User: The target is a helix-turn-helix transcriptional regulator from Eubacteriales.

Target sequence: MAKQTKVDILIKARDLFNEYGYNNVSMRNVADALGMSVGNLTYYFKKKEDLIEEVVAYKHKNYKKIDIPESLQDLNELFLNSLSIQNENAYYFKHYDQLSQISPKIYKFQLDFIKELKEFLKESFLNLQNSNLIQECTIPNQIENIIECILTILIYKPVGTKELDEHDSIKNTLNCLWSIIFMFLTDKGKSIYLNSISNQFQ

Starting minibinder: MKEYLEAKQAASPEVKEKFKEATRLIDEMVEAQNDPEKNRELAEELMAVLQEIKDLGHGKVADYFFKMNAPKLYKEYMSQ

Co-folded model of the target and the binder:
């Protein structure tokens, strides 16, 4: 009973933060949207900072671990999954730097996730190299630096704006990601991308 | 797409391995695009793997995968 009410609050708060932005949503706005008093809401979450911490924790709890990509198709599906998470949690990415300043817990969460994703993508890129899909490195730390570019796009590229529908926003971001990656594909990798991957999300 | 990704992610290890095999066959078909006899053999293998996924209860996901990854072959298959 109380656990389900707490989850309902988190979901509503997330939706309001996504639609209006974290800074434009008050505890009163959340309470009103749920049909409850501010006093009842503050029983569950004493202040707005406590609420956003738990909304972020809820996002993490529902993260489904995916297998390490072994093909360009797998990698494309990783990107699509990542962009789906962005749309559902637009508040998190829109306010990424602000949220780390608000909460040390959110900051640690961000650091741990980045570290995990870097290691995950590095293993994926090594698999792709072993399959002759991605070129051998020509400069020091090339794979790591490509991954940094991918993460920068995934974290900081705006997603879910009202001016672009969800489909076009995802397509635009995929094009950015693959434009960078394409340059490092082997001839085999380029052929697979152009003939199999590039037209899948239309 | 979201429903497809979620269903594929939730699939058993056996079904996931079959999707990996289907992907390898599609990649090999791209490599063999100038060898029609080998390409036909790979397409037959692909359809057999997709049927196995369908038989394991993932027909909707298998059909979406087929349409997305091999649209030309999907059109030929569905024209019959």
């Amino acid at each position: 009973m109380a656990k389900q009410t707490k989850v309902d609050i988190l979901i509503k708060a997330r939706d309001l933060f996504n639609e209006y932005g974290y800074n434009n949503v008050s505890m009163r706005n959340v309470a009103d949207a749920l049909g409850m008093s501010v006093g009842n809401l503050t029983y569950y979450f004493k202040k707005k900072e406590d609420l956003i911490e738990e909304v972020v924790a809820y996002k993490h709890k529902n993260y489904k671990k995916i297998d390490i990509p072994e093909s360009l198709q797998d990698l494309n599906e990783l990107f699509l999954n990542s962009l789906s998470i962005q749309n559902e949690n637009a508040y998190y990415f829109k306010h990424y730097d602000q949220l780390s300043q608000i909460s040390p817990k959110i900051y640690k969460f961000q650091l741990d996730f980045i570290k995990e994703l870097k290691e995950f993508l590095k293993e994926s890129f090594l698999n792709l190299q072993n399959s002759n899909l991605i070129q051998e490195c020509t400069i020091p730390n090339q794979i790591e630096n490509i991954i940094e570019c991918i993460l920068t796009i995934l974290i900081y590229k705006p997603v879910g704006t009202k001016e672009l529908d969800e489909h076009d926003s995802i397509k635009n971001t995929l094009n950015c990601l693959w434009s960078i990656i394409f340059m490092f594909l082997t001839d085999k990798g380029k052929s697979i991308y152009l003939n199999s991957i590039s037209n899948q999300f239309q | 797409m979201k429903e497809y990704l979620e269903a594929k992610q939730a699939a058993s290890p056996e079904v996931k391995e079959k999707f990996k095999e289907a992907t390898r066959l599609i990649d090999e078909m791209v490599e063999a695009q100038n060898d029609p006899e080998k390409n036909r053999e790979l397409a037959e293998e692909l359809m057999a793997v997709l049927q196995e996924i369908k038989d394991l209860g993932h027909g909707k996901v298998a059909d979406y995968f087929f349409k997305m990854n091999a649209p030309k072959l999907y059109k030929e298959y569905m024209s019959q």

Expert: Every structure and outcome discussed here is computed, and none has been measured.

User: What does K20H do to the binder?

Expert: Lys20, in helix 2, forms a salt bridge with the target's Glu70. The mutant ranks worse than the starting design, which remains the parent sequence. His20 only grazes target Glu70 and Asp74, probably because histidine, shorter and mostly neutral, is a poor partner for these acids.

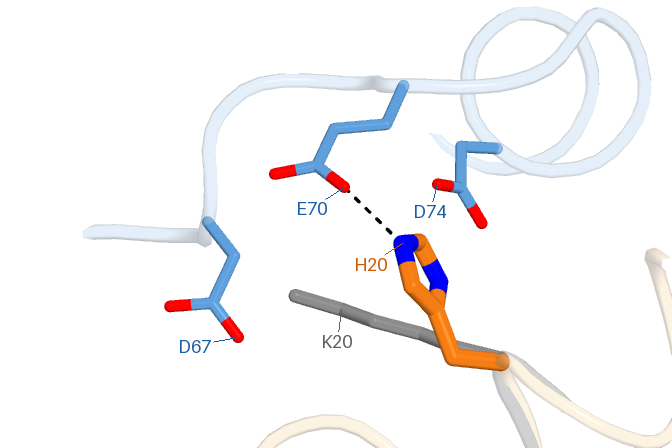
K20H near target Asp67, Glu70 and Asp74, with the old side chain in gray, the new one in orange and target residues in blue. Throughout, dashed lines are the polar contacts of just the one model drawn; the discussion ignores those that don't recur across predictions.

User: What about K2H together with D27L?

Expert: Lys2, in helix 1, brushes target Ser84 and Glu88, while Asp27, in helix 2, rests against target Ile192. The pair ranks far worse and is dropped. The binder can't be placed reliably, so there are no new contacts to explain the result, and neither substitution can be singled out.

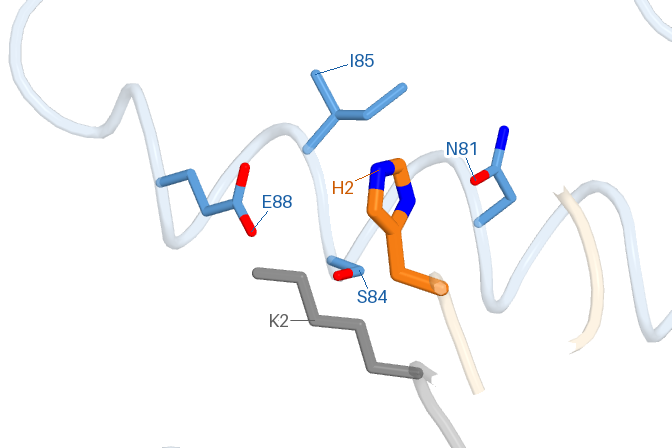
K2H beside target Asn81, Ser84, Ile85 and Glu88.

User: How does L5Y with T23N fare?

Expert: Leu5, in helix 1, lies against target Glu77 and Leu80, and Thr23, in helix 2, against target Gln73. This mutant ranks better and becomes the parent sequence. Tyr5 meets target Glu77, Leu78 and Asn81, and Asn23 hydrogen-bonds to target Asp74. The binder's Gln9 and Lys16 also gain contacts with target Asp67. A broad ring with a polar tip may suit the mixed surface around position 5, though this pair alone can't show which substitution helps.

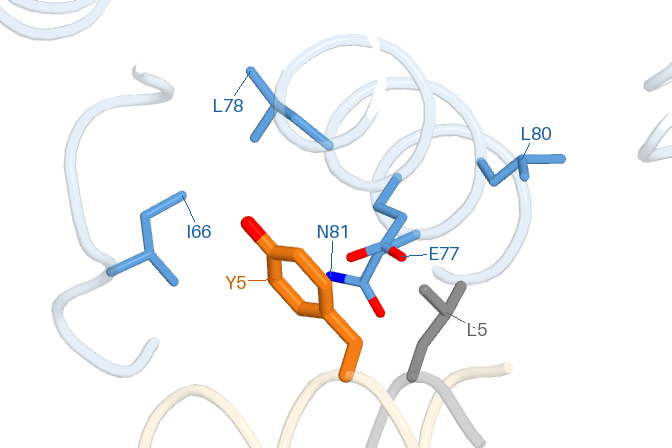
L5Y among target Ile66, Glu77, Leu78, Leu80 and Asn81.

User: And Y5L, leaving Asn23 in place?

Expert: That removes the ring lying on target Glu77, Leu78 and Asn81. The result ranks far worse, so Tyr5 stays. Leu5 returns to target Glu77 and Leu80. Binder residues 20 and 23 gain some packing, but Gln9 loses its packing against target Asp67, as does the binder's Met68 against target Glu77. This points to tyrosine as the source of the earlier gain, perhaps because it helps seat other parts of the interface.

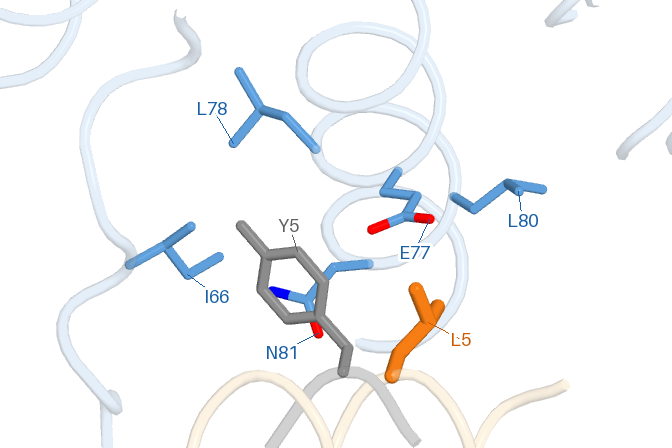
Y5L with target Ile66, Glu77, Leu78, Leu80 and Asn81.

User: What happens with Q9A?

Expert: Gln9, in helix 1, touches Ile66 and Asp67 in a target loop and hydrogen-bonds to the backbone of Asp67. With alanine the design ranks far worse, and Gln9 is kept. No dependable binding arrangement emerges. A methyl group has neither glutamine's reach nor its amide, so the binder probably loses an anchor on that loop.

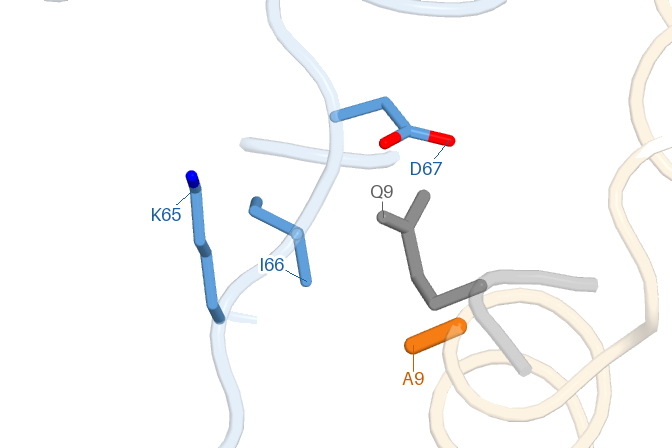
Q9A next to target Lys65, Ile66 and Asp67.

User: What does Y4R do?

Expert: Tyr4, in helix 1, both presses against target Glu77 and hydrogen-bonds to it. The mutant ranks far worse and is set aside, with its position on the target uncertain. Arginine could in principle pair with glutamate, so the result suggests that the ring's shape matters more here than an opposite charge.

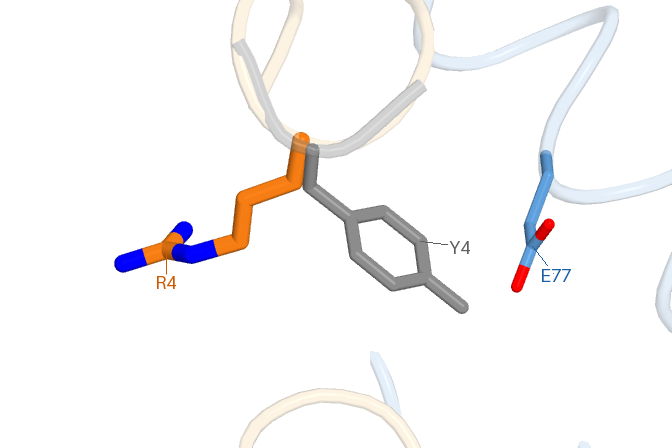
Y4R, overlaid on the parent sequence's pose, beside target Glu77.

User: And M1I?

Expert: Met1, in the loop at the binder's start, leans on target Leu80. Isoleucine ranks worse, so methionine remains. Ile1 still touches Leu80, and the contacts don't explain the difference. A flexible, unbranched chain may simply fit more easily.

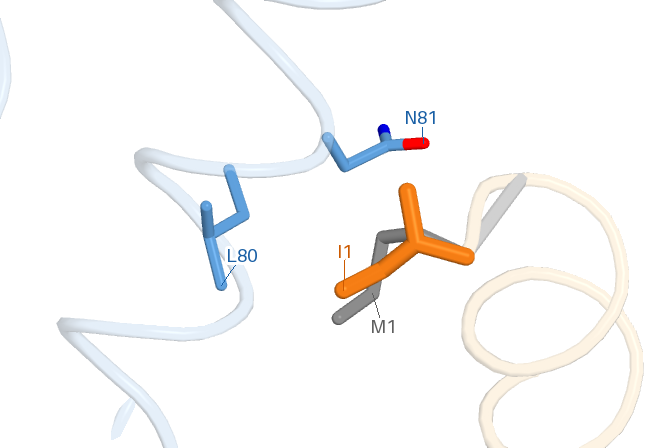
M1I near target Leu80 and Asn81.

User: What about going back at position 23, with N23T?

Expert: The binder's Asn23 hydrogen-bonds to target Asp74. Restoring threonine ranks better, giving a new parent sequence that differs from the start only by L5Y. Thr23 makes just glancing contact with target Ser71 and Gln73, so the contacts don't account for the gain. Threonine may sit more comfortably in this helix. The earlier improvement evidently comes from Tyr5, despite the hydrogen bond that Asn23 adds.

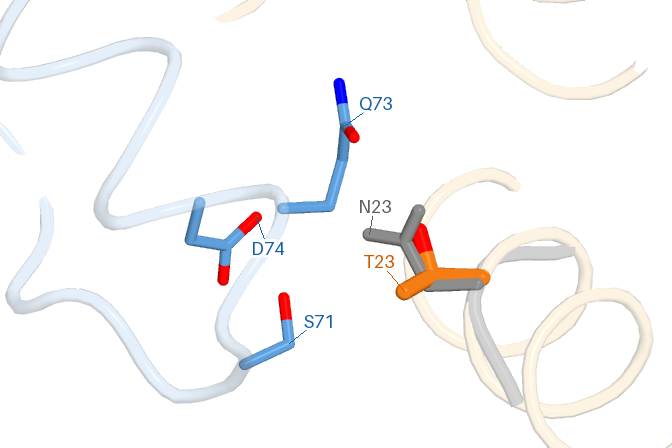
N23T facing target Ser71, Gln73 and Asp74.

User: How do K8L and E31K do together?

Expert: Lys8, in helix 1, forms a salt bridge with target Glu77. Glu31, in helix 2, lies against target Lys188 and pairs with its charge. This mutant ranks far worse, and neither substitution is kept. It has no well-defined placement. Removing one charge pair and making the other repulsive is a likely cause, but the two effects can't be separated.

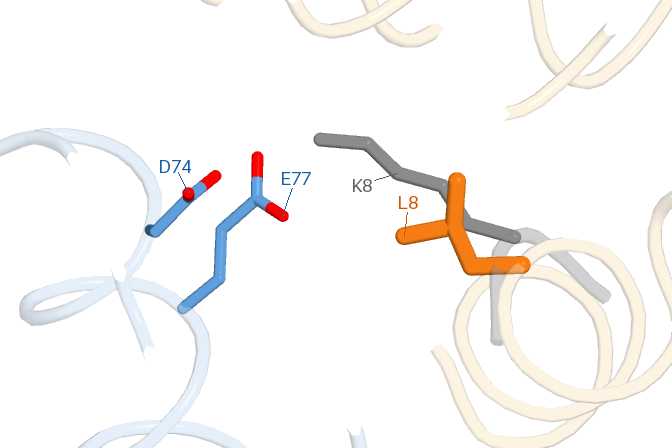
K8L, overlaid on the parent sequence's pose, near target Asp74 and Glu77.

User: What does Q9S give?

Expert: The binder's Gln9 still lies along target Ile66 and Asp67, bonded to the latter's backbone. Serine ranks far worse, leaving the parent sequence unchanged. Ser9 scarcely reaches target Lys65 and Asp67, and a new contact between binder Glu6 and target Lys64 doesn't compensate. Polarity alone seems insufficient without the length to reach the loop.

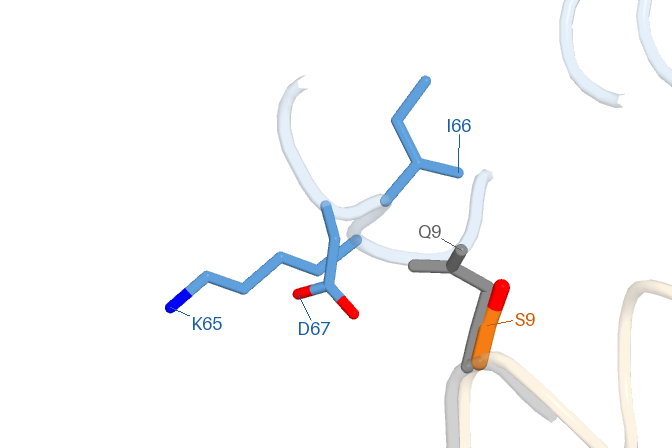
Q9S alongside target Lys65, Ile66 and Asp67.

User: And Q9A, now that the binder has Thr23?

Expert: It removes the same glutamine from target Ile66 and Asp67. Once more the mutant ranks far worse and is discarded, with no reliable placement. The apparent need for glutamine's reach holds with either residue at position 23.

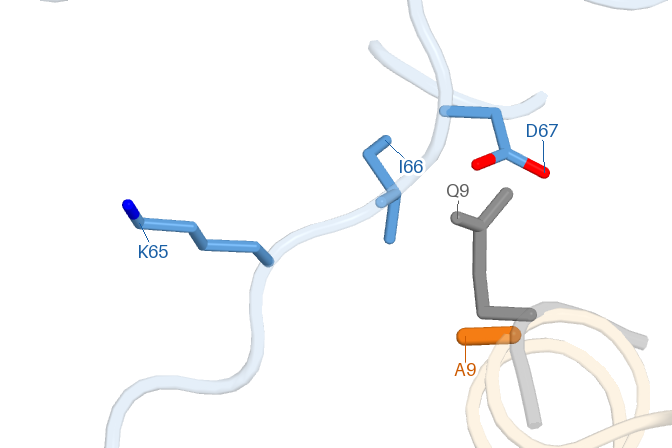
Q9A with target Lys65, Ile66 and Asp67.

User: What about M1E plus K2T?

Expert: Met1 contacts target Leu80, and in this parent sequence Lys2 forms a salt bridge with target Glu88. Together the substitutions rank far worse and are dropped. Glu1 only skims target Ser84, and Thr2 skims target Asn81 and Ser84. Binder Met68 loses contact with target Glu77, although binder Asp27 gains a hydrogen bond to target Gln73. Losing the hydrophobic contact, the salt bridge or both could be responsible.

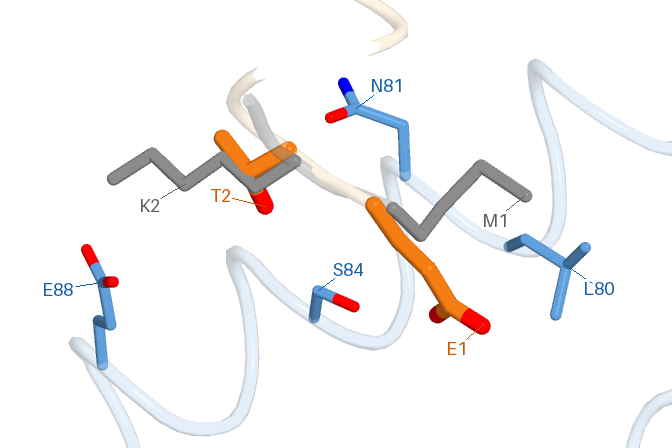
M1E and K2T near target Leu80, Asn81, Ser84 and Glu88.

User: How does K2S with K16R turn out?

Expert: Lys2 pairs with target Glu88, while Lys16, in helix 2, rests on target Asp67 and forms a salt bridge with it. The mutant ranks far worse, so both lysines stay. No trustworthy complex is predicted. Arginine keeps the charge but has a bulkier tip that may fit poorly, though the pair doesn't isolate that effect.

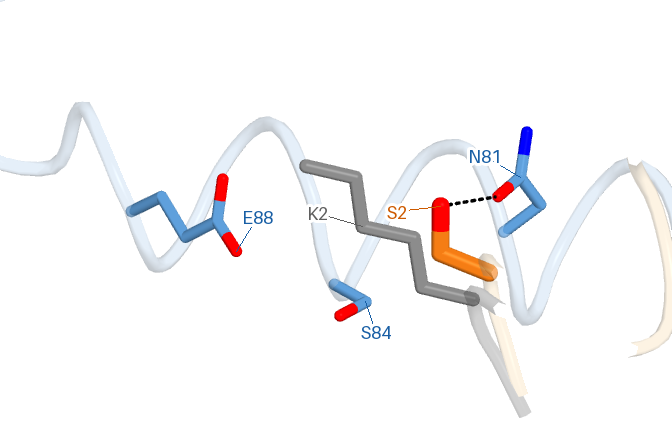
K2S beside target Asn81, Ser84 and Glu88.

User: What does D27N do?

Expert: The binder's Asp27 sits against target Ile192. Asparagine ranks better and is carried into the parent sequence. Asn27 keeps that contact and adds a hydrogen bond to target Gln73. Elsewhere, binder Asn69 gains hydrogen bonds to target Glu77 and, through its own backbone, Ser196. Binder Met1 reaches target Asn81, while Lys16 loses its packing against target Asp67 but keeps the salt bridge. A neutral amide is probably easier to hold beside isoleucine than a charge is, and it can also donate hydrogen bonds.

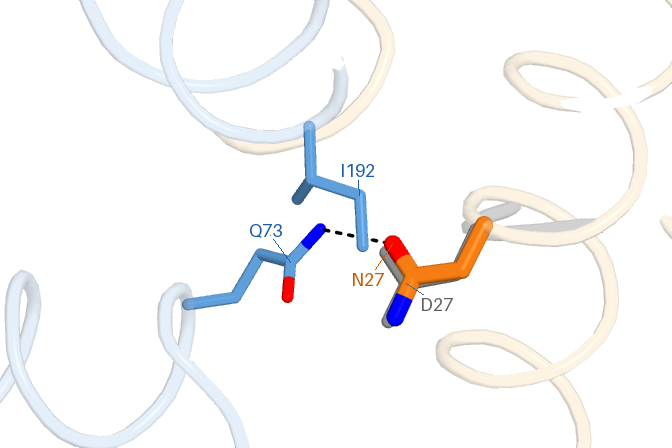
D27N with target Gln73 and Ile192.

User: And K2S by itself?

Expert: Lys2 still has its salt bridge to target Glu88. The mutant ranks about the same, and the parent sequence keeps lysine. Ser2 hardly touches target Asn81 and Ser84, so the bridge appears dispensable. That casts suspicion on the substitutions paired earlier with changes at position 2, especially K16R, although the parent sequence has since changed.

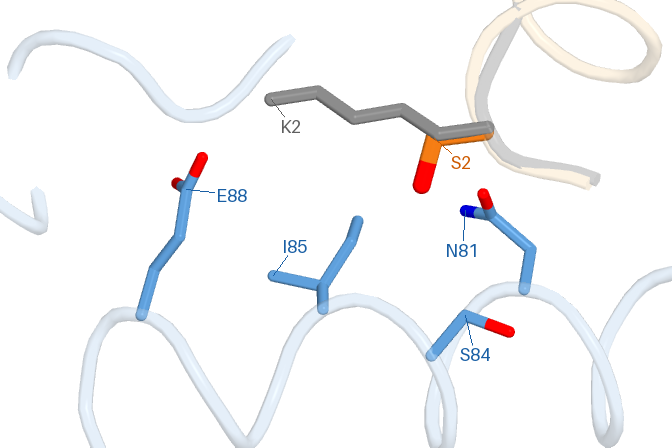
K2S near target Asn81, Ser84, Ile85 and Glu88.

User: What happens with Y5R?

Expert: Tyr5 lies across target Glu77, Leu78 and Asn81. Arginine ranks far worse and isn't adopted. Arg5 contacts target Leu80 and Asn81 instead. Binder Tyr4 loses its packing against target Glu77, and Lys8 its salt bridge to target Asp74. Binder Met1 trades target Asn81 for Phe201, and Glu31 gains packing against target Lys188. As with leucine, contacts change well beyond position 5, suggesting that the ring helps position helix 1.

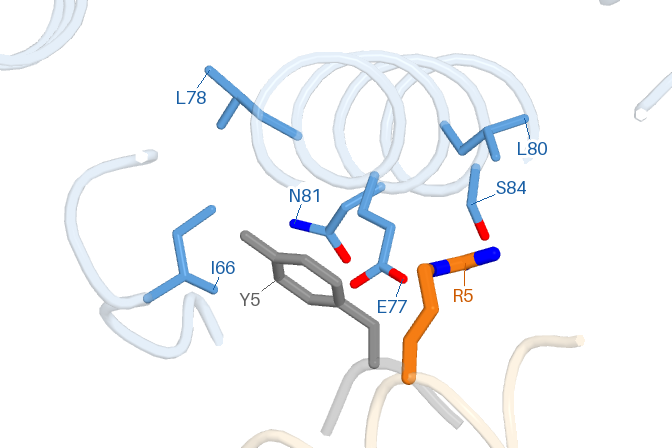
Y5R among target Ile66, Glu77, Leu78, Leu80, Asn81 and Ser84.

User: How about V30L?

Expert: Val30, in helix 2, nestles against target Ser191 and Asn195. The mutant ranks worse, so valine stays. Leu30 touches target Ile192 and Asn195, giving up Ser191. The longer side chain may fit less well where these helices meet.

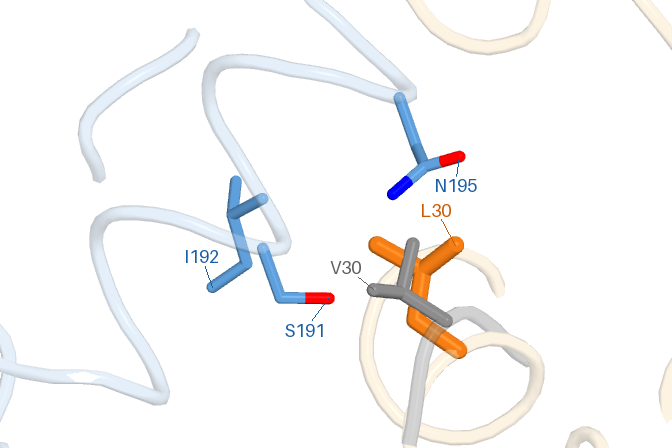
V30L facing target Ser191, Ile192 and Asn195.

User: Which design comes out best, and what does this target want from a binder?

Expert: The best carries L5Y and D27N. It ranks far better than the start, and its interface is predicted with confidence.

Final sequence: MKEYYEAKQAASPEVKEKFKEATRLINEMVEAQNDPEKNRELAEELMAVLQEIKDLGHGKVADYFFKMNAPKLYKEYMSQ

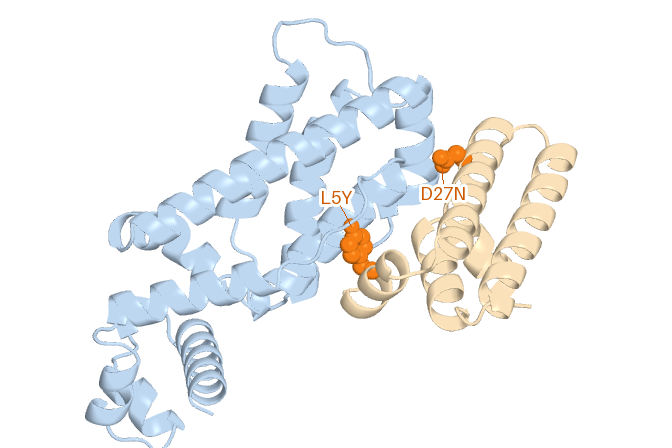
The final complex, with the target in pale blue, the binder in pale orange and the side chains from L5Y and D27N as orange spheres.

The predictions favor tyrosines at binder positions 4 and 5, against the target helix around Glu77, and a glutamine at 9 that reaches the backbone of target Asp67. On helix 2, they favor neutral Asn27 by target Gln73 and Ile192, compact Val30 over leucine, and Thr23 over asparagine. At position 1, methionine suits target Leu80 better than isoleucine does.

Complementary charges surround these contacts: binder Lys8 pairs with target Asp74 and Glu77, Lys16 with target Asp67, Lys20 with target Glu70, and Glu31 with target Lys188. Of these, only Lys20 is tested alone, while the bridge from Lys2 seems optional. Met68 and Asn69 in the binder's helix 4 add packing and hydrogen bonds, but no mutant probes them.

The predictions argue most strongly against shortening Gln9, replacing either tyrosine with arginine, or returning to leucine at position 5. They also caution against judging a substitution by one added hydrogen bond, since predicted binding seems to depend on how the whole interface settles around it.